User: How does a small helical protein hold on to a surface that mixes greasy helices, exposed loop backbone and a cluster of acidic side chains? The target is a serine/threonine-protein phosphatase from Chloroflexota, possibly a single domain of it, and the binder has 79 residues.

Target: MKFLQKILLQPNQKTMADQSTPVELPDTSTQKPSNEIQPPSHPLPGMHVGKQSDVGRERERNEDSFLVVESVLHHDLGTESFGLFIVADGMGGHKKGELASSLAVREAANSILQDVYLPYLTNNQNANNRPLNEALVLAVEKANSAVLQHVPNGGTTLLLALVLGNNAYLAHVGDSRAYIFKDGVLKQITRDHSLAKKLQEMGQSAEETRHAQSVLYRAIGQGEPVEVDTHLQHLPPGSSLLLCSDGLWGMVDDAKLREILEAASTPQHACNQLIDHANQNGGRDNITAVVVSIGPKPEST

Starting binder: MEELFYELVEIIRTGSPKEIIKTFLELLKNLKDPEEYKLVAASYLYWIDNPEKIKNPTDEQVEKFEKKIERYSKFIVRK

Predicted complex (target, then binder):
């Protein structure tokens, strides 16, 4: 008890302000009228992507990395879209964070493009031999091994979203977040790998856990094995997927995130507004946002 | 560092859940040394995942507990 008495009897500091997360996604599926009048910059059928990353107002370096790969294959049987979206929030002293996040993005992308995208394009049956969630986990594990080997004392979060048809297949480690926005409601898909979130799952309040929000218990480049969370999220027509680093969600609460996503005319306008609001609220960290919108169903011929 | 480890083991072994939570939250709030912080955070994460208590643990059980805490600690990162 001597050590604990010494620590616990010292003057303590105030904890940071509360955070709150809003509402669950409602169960209302909506039909999409094909005759709806669309304004200028209206959502088009298919997948549309916005992306933005900014150093913020306090950091000297942007240690976030992101990747956007999208392709459209058009043929006599229709149109097929492929999307791979990655966000990584790098950590570590003196360039270690930017090296870790960049390497993780490159290694994960290489794994998915080789194991999923190329076989898909060539009608190779390899895609039938490995479930997509397992391919995503393998990609994260390869990124972890690469960072562990090549960036000692560096680390990063890693969040992958593979969008095929009306589904998003996600895998992540850390506290970069994915949200689904549909029918005016924003819902977080991912579970933060932070000590604060773990304590909140034990029944502690956000106020009691605020000091633990910046403490991760899973990150890329710290050791093996790394535990990877996966999700499958349906993306109906008219919905949007938001991927972001904590520089966004730490500065902009869910109510404002929802407001910006609802008001934006395009995914890119949403990203620009998200970054602007994060900077208006202090810009304490590097800020990255990727917004993927699924347009209305095409009109039939 | 070893003294802190044994005191954390004793708190987890003997404390009520409410006492454990209160003590660990105060430590995480006030502790300045990065390595001590990681040990406390790792011990708390371990306890959350393994709430079962072992009364009067053997030396072998204490060593196994220590190794698990060290494993948790290497994944603790402060941003």
């Amino acid at each position: 008890m001597k050590f604990l008495q010494k620590i616990l009897l010292q003057p303590n500091q105030k904890t940071m302000a509360d955070q709150s997360t809003p509402v669950e996604l409602p169960d209302t599926s909506t039909q999409k009228p094909s005759n709806e009048i669309q304004p200028p910059s209206h959502p088009l059928p298919g997948m549309h992507v916005g992306k933005q990353s900014d150093v913020g107002r306090e950091r000297e370096r942007n240690e976030d990395s992101f990747l956007v790969v999208e392709s459209v294959l058009h043929h006599d049987l229709g149109t097929e879209s492929f999307g791979l979206f990655i966000v990584a929030d790098g950590m570590g002293g003196h360039k270690k964070g930017e090296l870790a996040s960049s390497l993780a993005v490159r290694e994960a992308a290489n794994s998915i493009l080789q194991d999923v995208y190329l076989p898909y394009l060539t009608n190779n049956q390899n895609a039938n031999n490995r479930p997509l969630n397992e391919a995503l986990v393998l990609a994260v594990e390869k990124a972890n091994s690469a960072v562990l080997q090549h960036v000692p004392n560096g680390g990063t979060t890693l969040l992958l979203a593979l969008v095929l048809g009306n589904n998003a297949y996600l895998a992540h480690v850390g506290d970069s977040r994915a949200y689904i926005f549909k029918d005016g409601v924003l819902k977080q898909i991912t579970r933060d790998h932070s000590l604060a979130k773990k304590l909140q799952e034990m029944g502690q309040s956000a106020e009691e856990t605020r000091h633990a929000q910046s403490v991760l218990y899973r990150a890329i480049g710290q050791g093996e094995p790394v535990e990877v969370d996966t999700h499958l999220q349906h993306l109906p027509p008219g919905s949007s997927l938001l991927l972001c680093s904590d520089g966004l969600w730490g500065m902009v609460d869910d109510a404002k995130l929802r407001e910006i996503l609802e008001a934006a005319s395009t995914p890119q306008h949403a990203c620009n507004q998200l970054i602007d609001h994060a900077n208006q609220n202090g810009g304490r960290d590097n800020i990255t946002a990727v917004v993927v919108s699924i347009g209305p169903k095409p009109e039939s011929t | 560092m070893e003294e802190l480890f044994y005191e954390l083991v004793e708190i987890i072994r003997t404390g009520s859940p409410k006492e454990i939570i209160k003590t660990f939250l105060e430590l995480l709030k006030n502790l300045k040394d990065p390595e001590e912080y990681k040990l406390v955070a790792a011990s708390y994460l371990y306890w959350i995942d393994n709430p079962e208590k072992i009364k009067n643990p053997t030396d072998e059980q204490v060593e196994k507990f220590e190794k698990k805490i060290e494993r948790y600690s290497k994944f603790i990162v402060r941003k």

Reply: Each patch calls for different chemistry: nonpolar side chains, hydrogen-bond partners or positive charge. All structures and binding effects described here are computed, not measured.

In the starting model, the binder's first two helices lie against target Phe3, Leu4, Ile7 and Leu8. Its third helix covers target Leu195, Lys198, Leu199 and Met202. Its tail forms backbone hydrogen bonds with target Ser214 and Leu216, and ends in Lys79, which makes salt bridges to target Asp89, Asp175 and Asp246.

User: In what direction, if any, would changing binder Lys32 to Asn move binding?

Reply: In neither; predicted binding stays put. Lys32 sits in the loop after the second helix and only grazes target Gln13, while the shorter, neutral Asn has no lasting contact. Elsewhere, binder Lys74 and Phe75 pick up contacts around target Glu224, without apparent benefit. The starting sequence remains the working design.

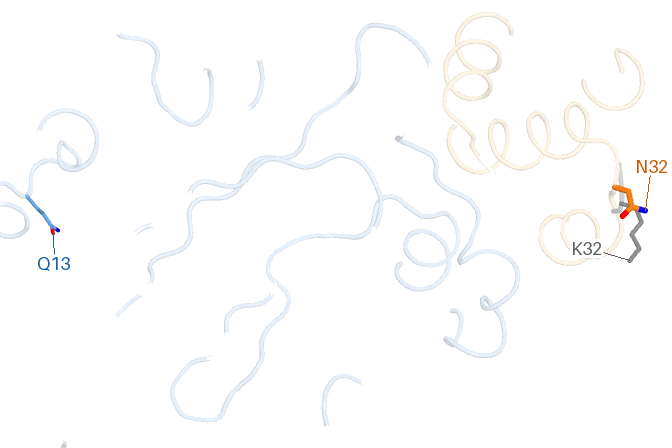
Binder Lys32 to Asn beside target Gln13, with the old side chain in gray, the new one in orange and the target in blue. Each close-up shows one of several predicted models, with close polar atoms joined by dashes; a bond that most other predictions lack is treated as absent in the text.

User: After Lys68 to Glu, how well does the binder bind?

Reply: Probably better than before. Position 68 is in the fifth helix, and neither side chain stays in contact with the target. Binder Lys79 gains packing against target Ser214, but the contacts do not really explain the improvement. Reversing the charge might suit the binder's own lysine-rich helix or alter longer-range electrostatics, though both are guesses. Glu68 joins the working design.

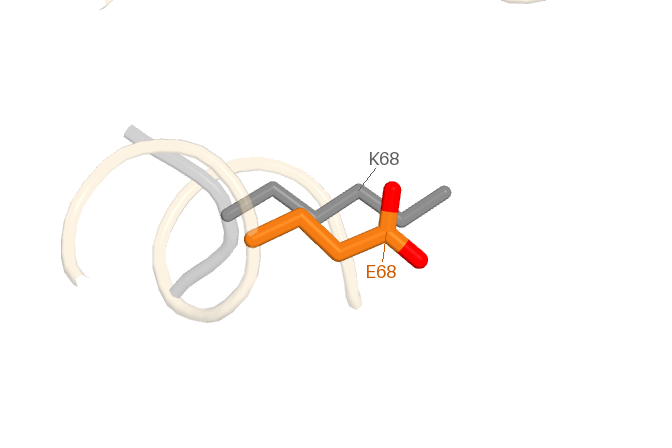
Binder Lys68 to Glu, with no target residue close enough to be drawn.

User: Would Tyr44 to Leu strengthen the binder's grip?

Reply: Yes, the predicted gain is large. In the third helix, Tyr44 rests against target Leu199, whereas Leu44 rests against target Leu195. The neighbors rearrange too: binder Ile21 now reaches Leu199, while binder Leu25 loses target Gln204 and binder Leu28 loses Leu195.

Tyrosine has a broad, rigid ring with a polar tip, and leucine is smaller and wholly nonpolar. A reasonable inference is that leucine fits this leucine-lined patch more comfortably and lets the helices settle together. Leu44 is carried forward alongside Glu68.

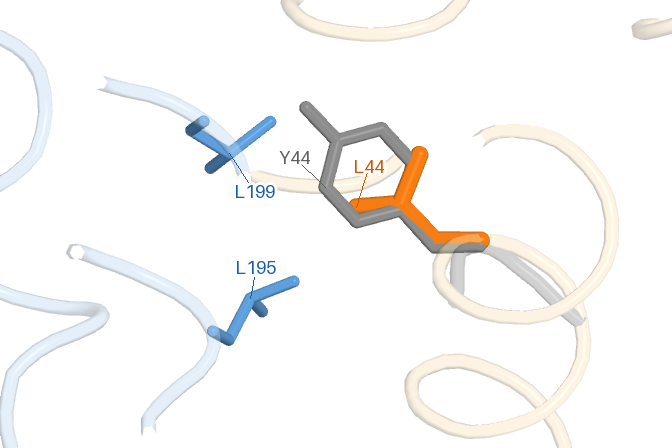
Binder Tyr44 to Leu near target Leu195 and Leu199, with the old binder laid onto the new pose.

User: Might the Lys53 to Glu variant be expected to bind more poorly?

Reply: No, binding should be similar. This position in the fourth helix has no steady partner on the target with either charge. Swapping lysine for glutamate away from the interface is evidently no general recipe for improvement, and the working design keeps Lys53.

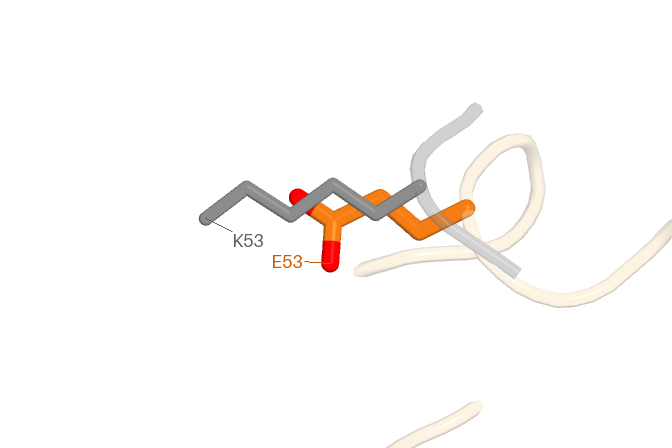
Binder Lys53 to Glu, with no target residue within drawing range.

User: Which way, if at all, does Ser43 to Leu move binding?

Reply: The prediction hardly moves. Although position 43 is next to Leu44, successive residues in a helix point about a hundred degrees apart, and neither Ser nor Leu here engages the target. Extra nonpolar surface presumably offers little without something to bury it against. Binder Lys79 also loses its packing on target Ser214, which suggests that contact is not decisive. Ser43 stays.

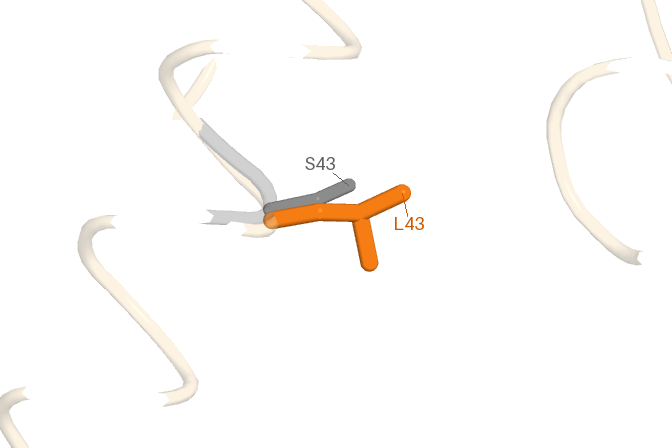
Binder Ser43 to Leu, with no target residue near enough to show.

User: How well does it bind after Lys64 to Glu?

Reply: Probably about as well as the working design. Position 64 lies a helical turn from Glu68 and stays clear of the target as either Lys or Glu. Whatever helps at 68 does not appear to extend to this second charge reversal, so it is not adopted.

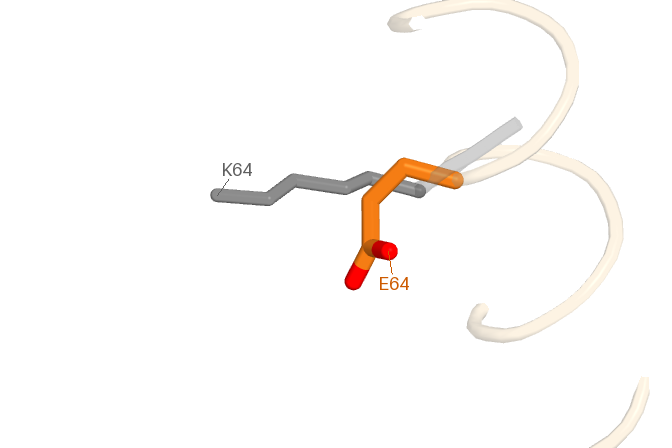
Binder Lys64 to Glu, with no target residue nearby to draw.

User: Would Phe75 to Arg tighten the hold on the target?

Reply: No, modelled binding stays roughly where it was. At the end of the fifth helix, the Phe75 ring lies against target Gln222, Gly223 and Glu224. Arg only brushes target Leu216, Tyr217 and Gln222, and forms no salt bridge with Glu224. Binder Ile76 loses target Tyr217, while Leu44 gains target Leu199. Either the ring contributes little or the changes offset one another. Phe75 is retained.

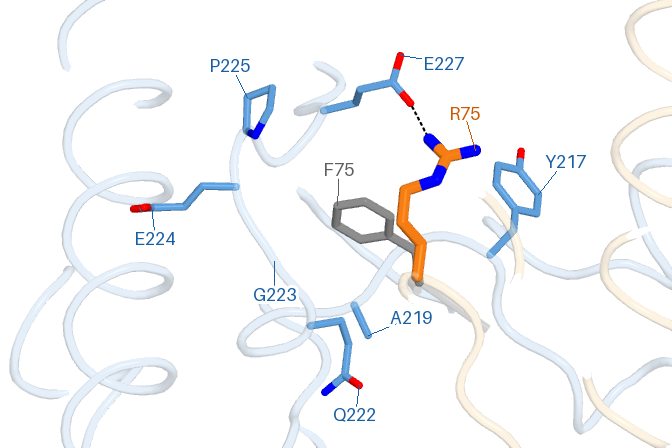
Binder Phe75 to Arg, with target residues including Tyr217, Gln222, Gly223 and Glu224.

User: Should we expect poorer binding from Gln61 to Glu?

Reply: No, it should be much the same. The substitution adds a negative charge to the fifth helix with almost no change of shape, and neither residue holds a contact with the target. Binder Glu7 gains a hydrogen bond to the backbone of target Phe3, with no evident payoff. The working design is unchanged.

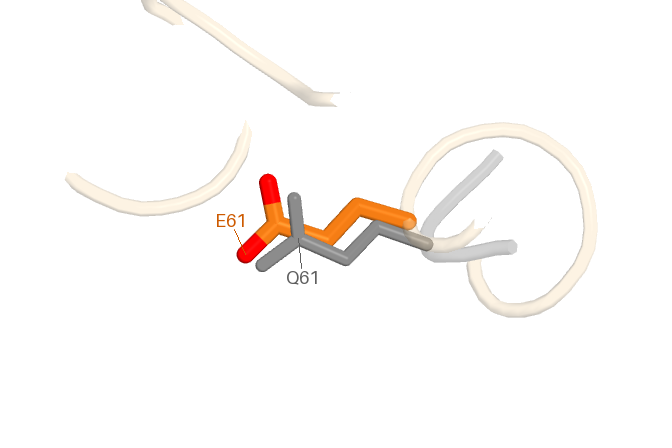
Binder Gln61 to Glu, with no target residue close enough to appear.

User: Does Pro51 to Lys push binding in either direction?

Reply: No, it is predicted to stay level. Pro51, in the fourth helix, has no steady target contact, whereas Lys reaches target Met202, plausibly using the hydrocarbon part of its side chain. Binder Trp47 and Ile48 already cover that methionine, so another partner may add little. Pro51 stays.

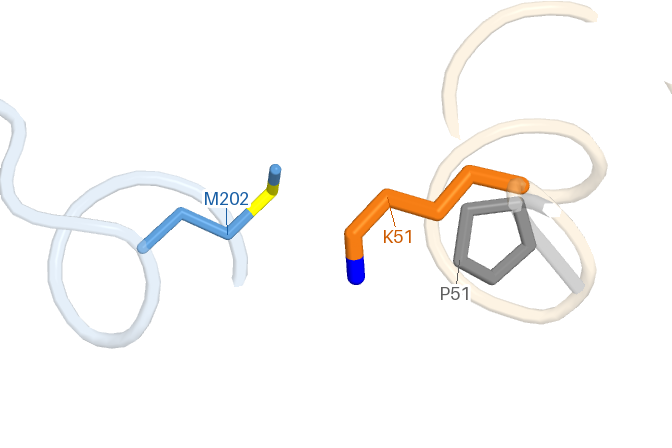
Binder Pro51 to Lys beside target Met202.

User: With Phe75 changed to Lys, how well does the binder do?

Reply: Probably about as well as with Phe. Like Arg, Lys gives up the ring's packing on target Gln222, Gly223 and Glu224 for glancing contact with Leu216, Tyr217 and Gln222. Elsewhere, binder Glu7 packs against target Phe3, Tyr37 hydrogen-bonds to the backbone of target His211, and Leu44 reaches target Leu199. The two variants suggest that this site neither requires an aromatic ring nor rewards a positive charge. The working design keeps Phe75.

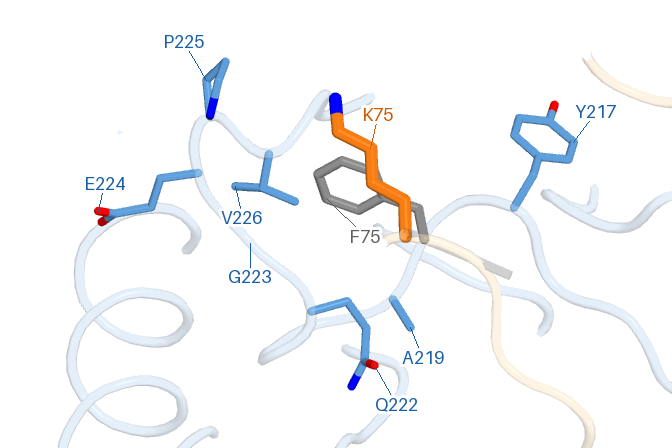
Binder Phe75 to Lys, with target residues including Tyr217, Gln222, Gly223 and Glu224.

User: Would Lys74 to Gln strengthen the grip?

Reply: No, the computed grip is about the same. Lys74, in the fifth helix, makes only passing contact with target Gln222, while the Gln amide hydrogen-bonds to that residue's backbone. An exposed hydrogen bond often just replaces one with water, which may be why this one brings no clear gain. Lys74 is kept.

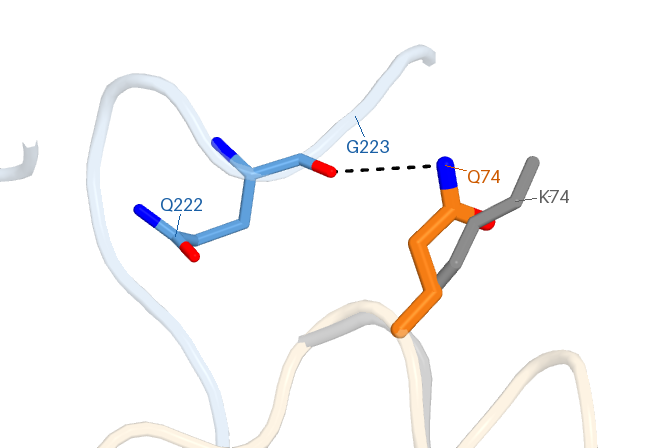
Binder Lys74 to Gln near target Gln222 and Gly223.

User: Might the Leu25 to Ala variant bind less well?

Reply: No, similar binding is expected. Leu25, in the second helix, packs against target Leu199, and the much smaller Ala touches target Gln204 instead. Binder Ile21, Leu44 and Trp47 lose their respective contacts with target Leu199, Leu195 and Met202. Meanwhile, binder Leu28 and Tyr37 move onto Leu195, and Phe75 reaches target Val226.

The interface seems to compensate by repacking. That also hints that the advantage of Leu44 lies in overall fit more than in its particular contact with Leu195. Leu25 remains in the working design.

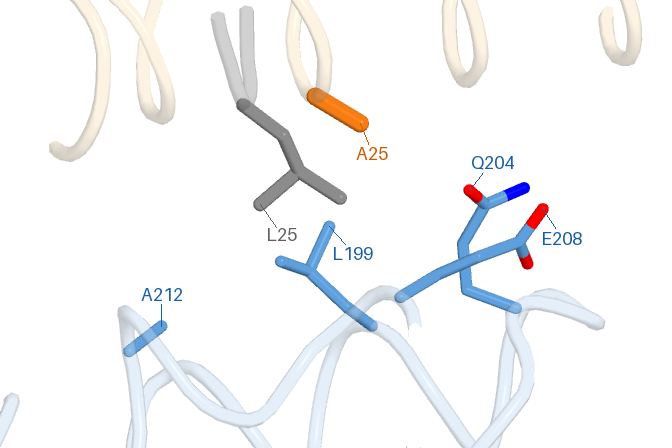
Binder Leu25 to Ala, with target Leu199, Gln204, Glu208 and Ala212.

User: In what direction, if any, does Leu27 to Met take binding?

Reply: Predicted binding holds about steady. Leu27, in the second helix, nestles against target Leu4, Ile7 and Leu8. Met is also nonpolar, but unbranched and more flexible; it keeps none of those contacts reliably, and the binder's pose shifts. The contacts do not explain why that loss costs so little. Leu27 is retained.

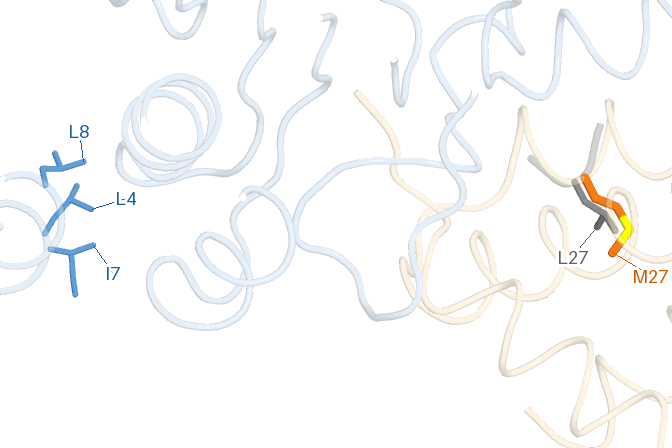
Binder Leu27 to Met near target Leu4, Ile7 and Leu8.

User: After Glu36 to Lys, how well does it bind?

Reply: Probably about as well as before. In the third helix, both Glu and Lys lie against target Phe3. Each has a hydrocarbon stretch that can rest on a ring, so the contact likely depends little on the charge at the tip. Glu36 stays.

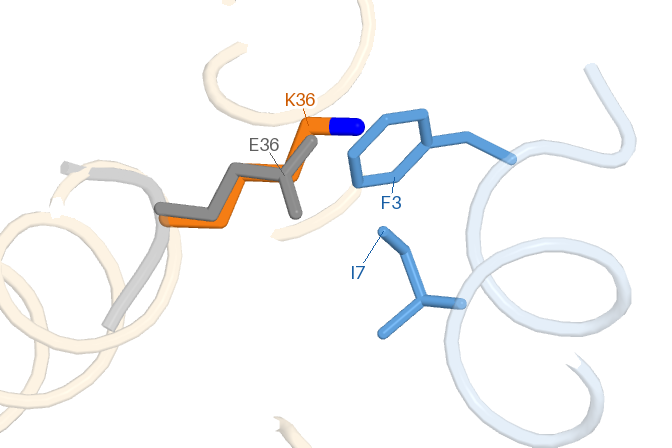
Binder Glu36 to Lys near target Phe3 and Ile7.

User: Which design comes out best overall?

Reply: The one carrying Lys68 to Glu and Tyr44 to Leu. It is predicted to bind far better than the start, with a confidently modelled interface, though whether it really binds is unknown.

Final binder: MEELFYELVEIIRTGSPKEIIKTFLELLKNLKDPEEYKLVAASLLYWIDNPEKIKNPTDEQVEKFEKEIERYSKFIVRK

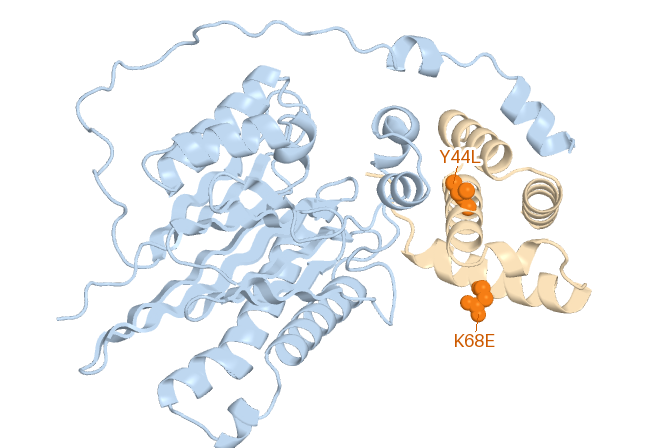
The final complex, with the target in pale blue, the binder in pale orange and the substituted side chains, Leu44 and Glu68, as orange spheres.

User: So what does this target want from a binder?

Reply: Above all, the predictions favor well-fitted nonpolar packing over target Leu195, Leu199 and Met202. Binder Leu44 gives the largest gain there, surrounded by Ile21, Leu25, Leu45, Trp47 and Ile48, with Asp49 pairing with target Lys198. Glu is favored over Lys at binder position 68, for reasons the contacts leave unclear.

The best model also sets binder Leu4, Ile11, Leu27 and Leu31 against the target's nonpolar N-terminal helix, where binder Glu7 hydrogen-bonds to the backbone. At the tail, Val77 and Lys79 pair with the backbone of target Leu216 and Ser214, and Lys79 offers a positive charge to Asp89, Asp175 and Asp246. Those tail residues are never varied, so their importance is inferred from the structure alone.

The predictions argue against a bulky tyrosine at binder position 44. They also give little reason to add nonpolar bulk at 43, negative charge at 53, 61 or 64, positive charge at 36 or 75, or extra edge contacts at 51 or 74. They favor improving the fit of the hydrophobic patch over simply adding contacts.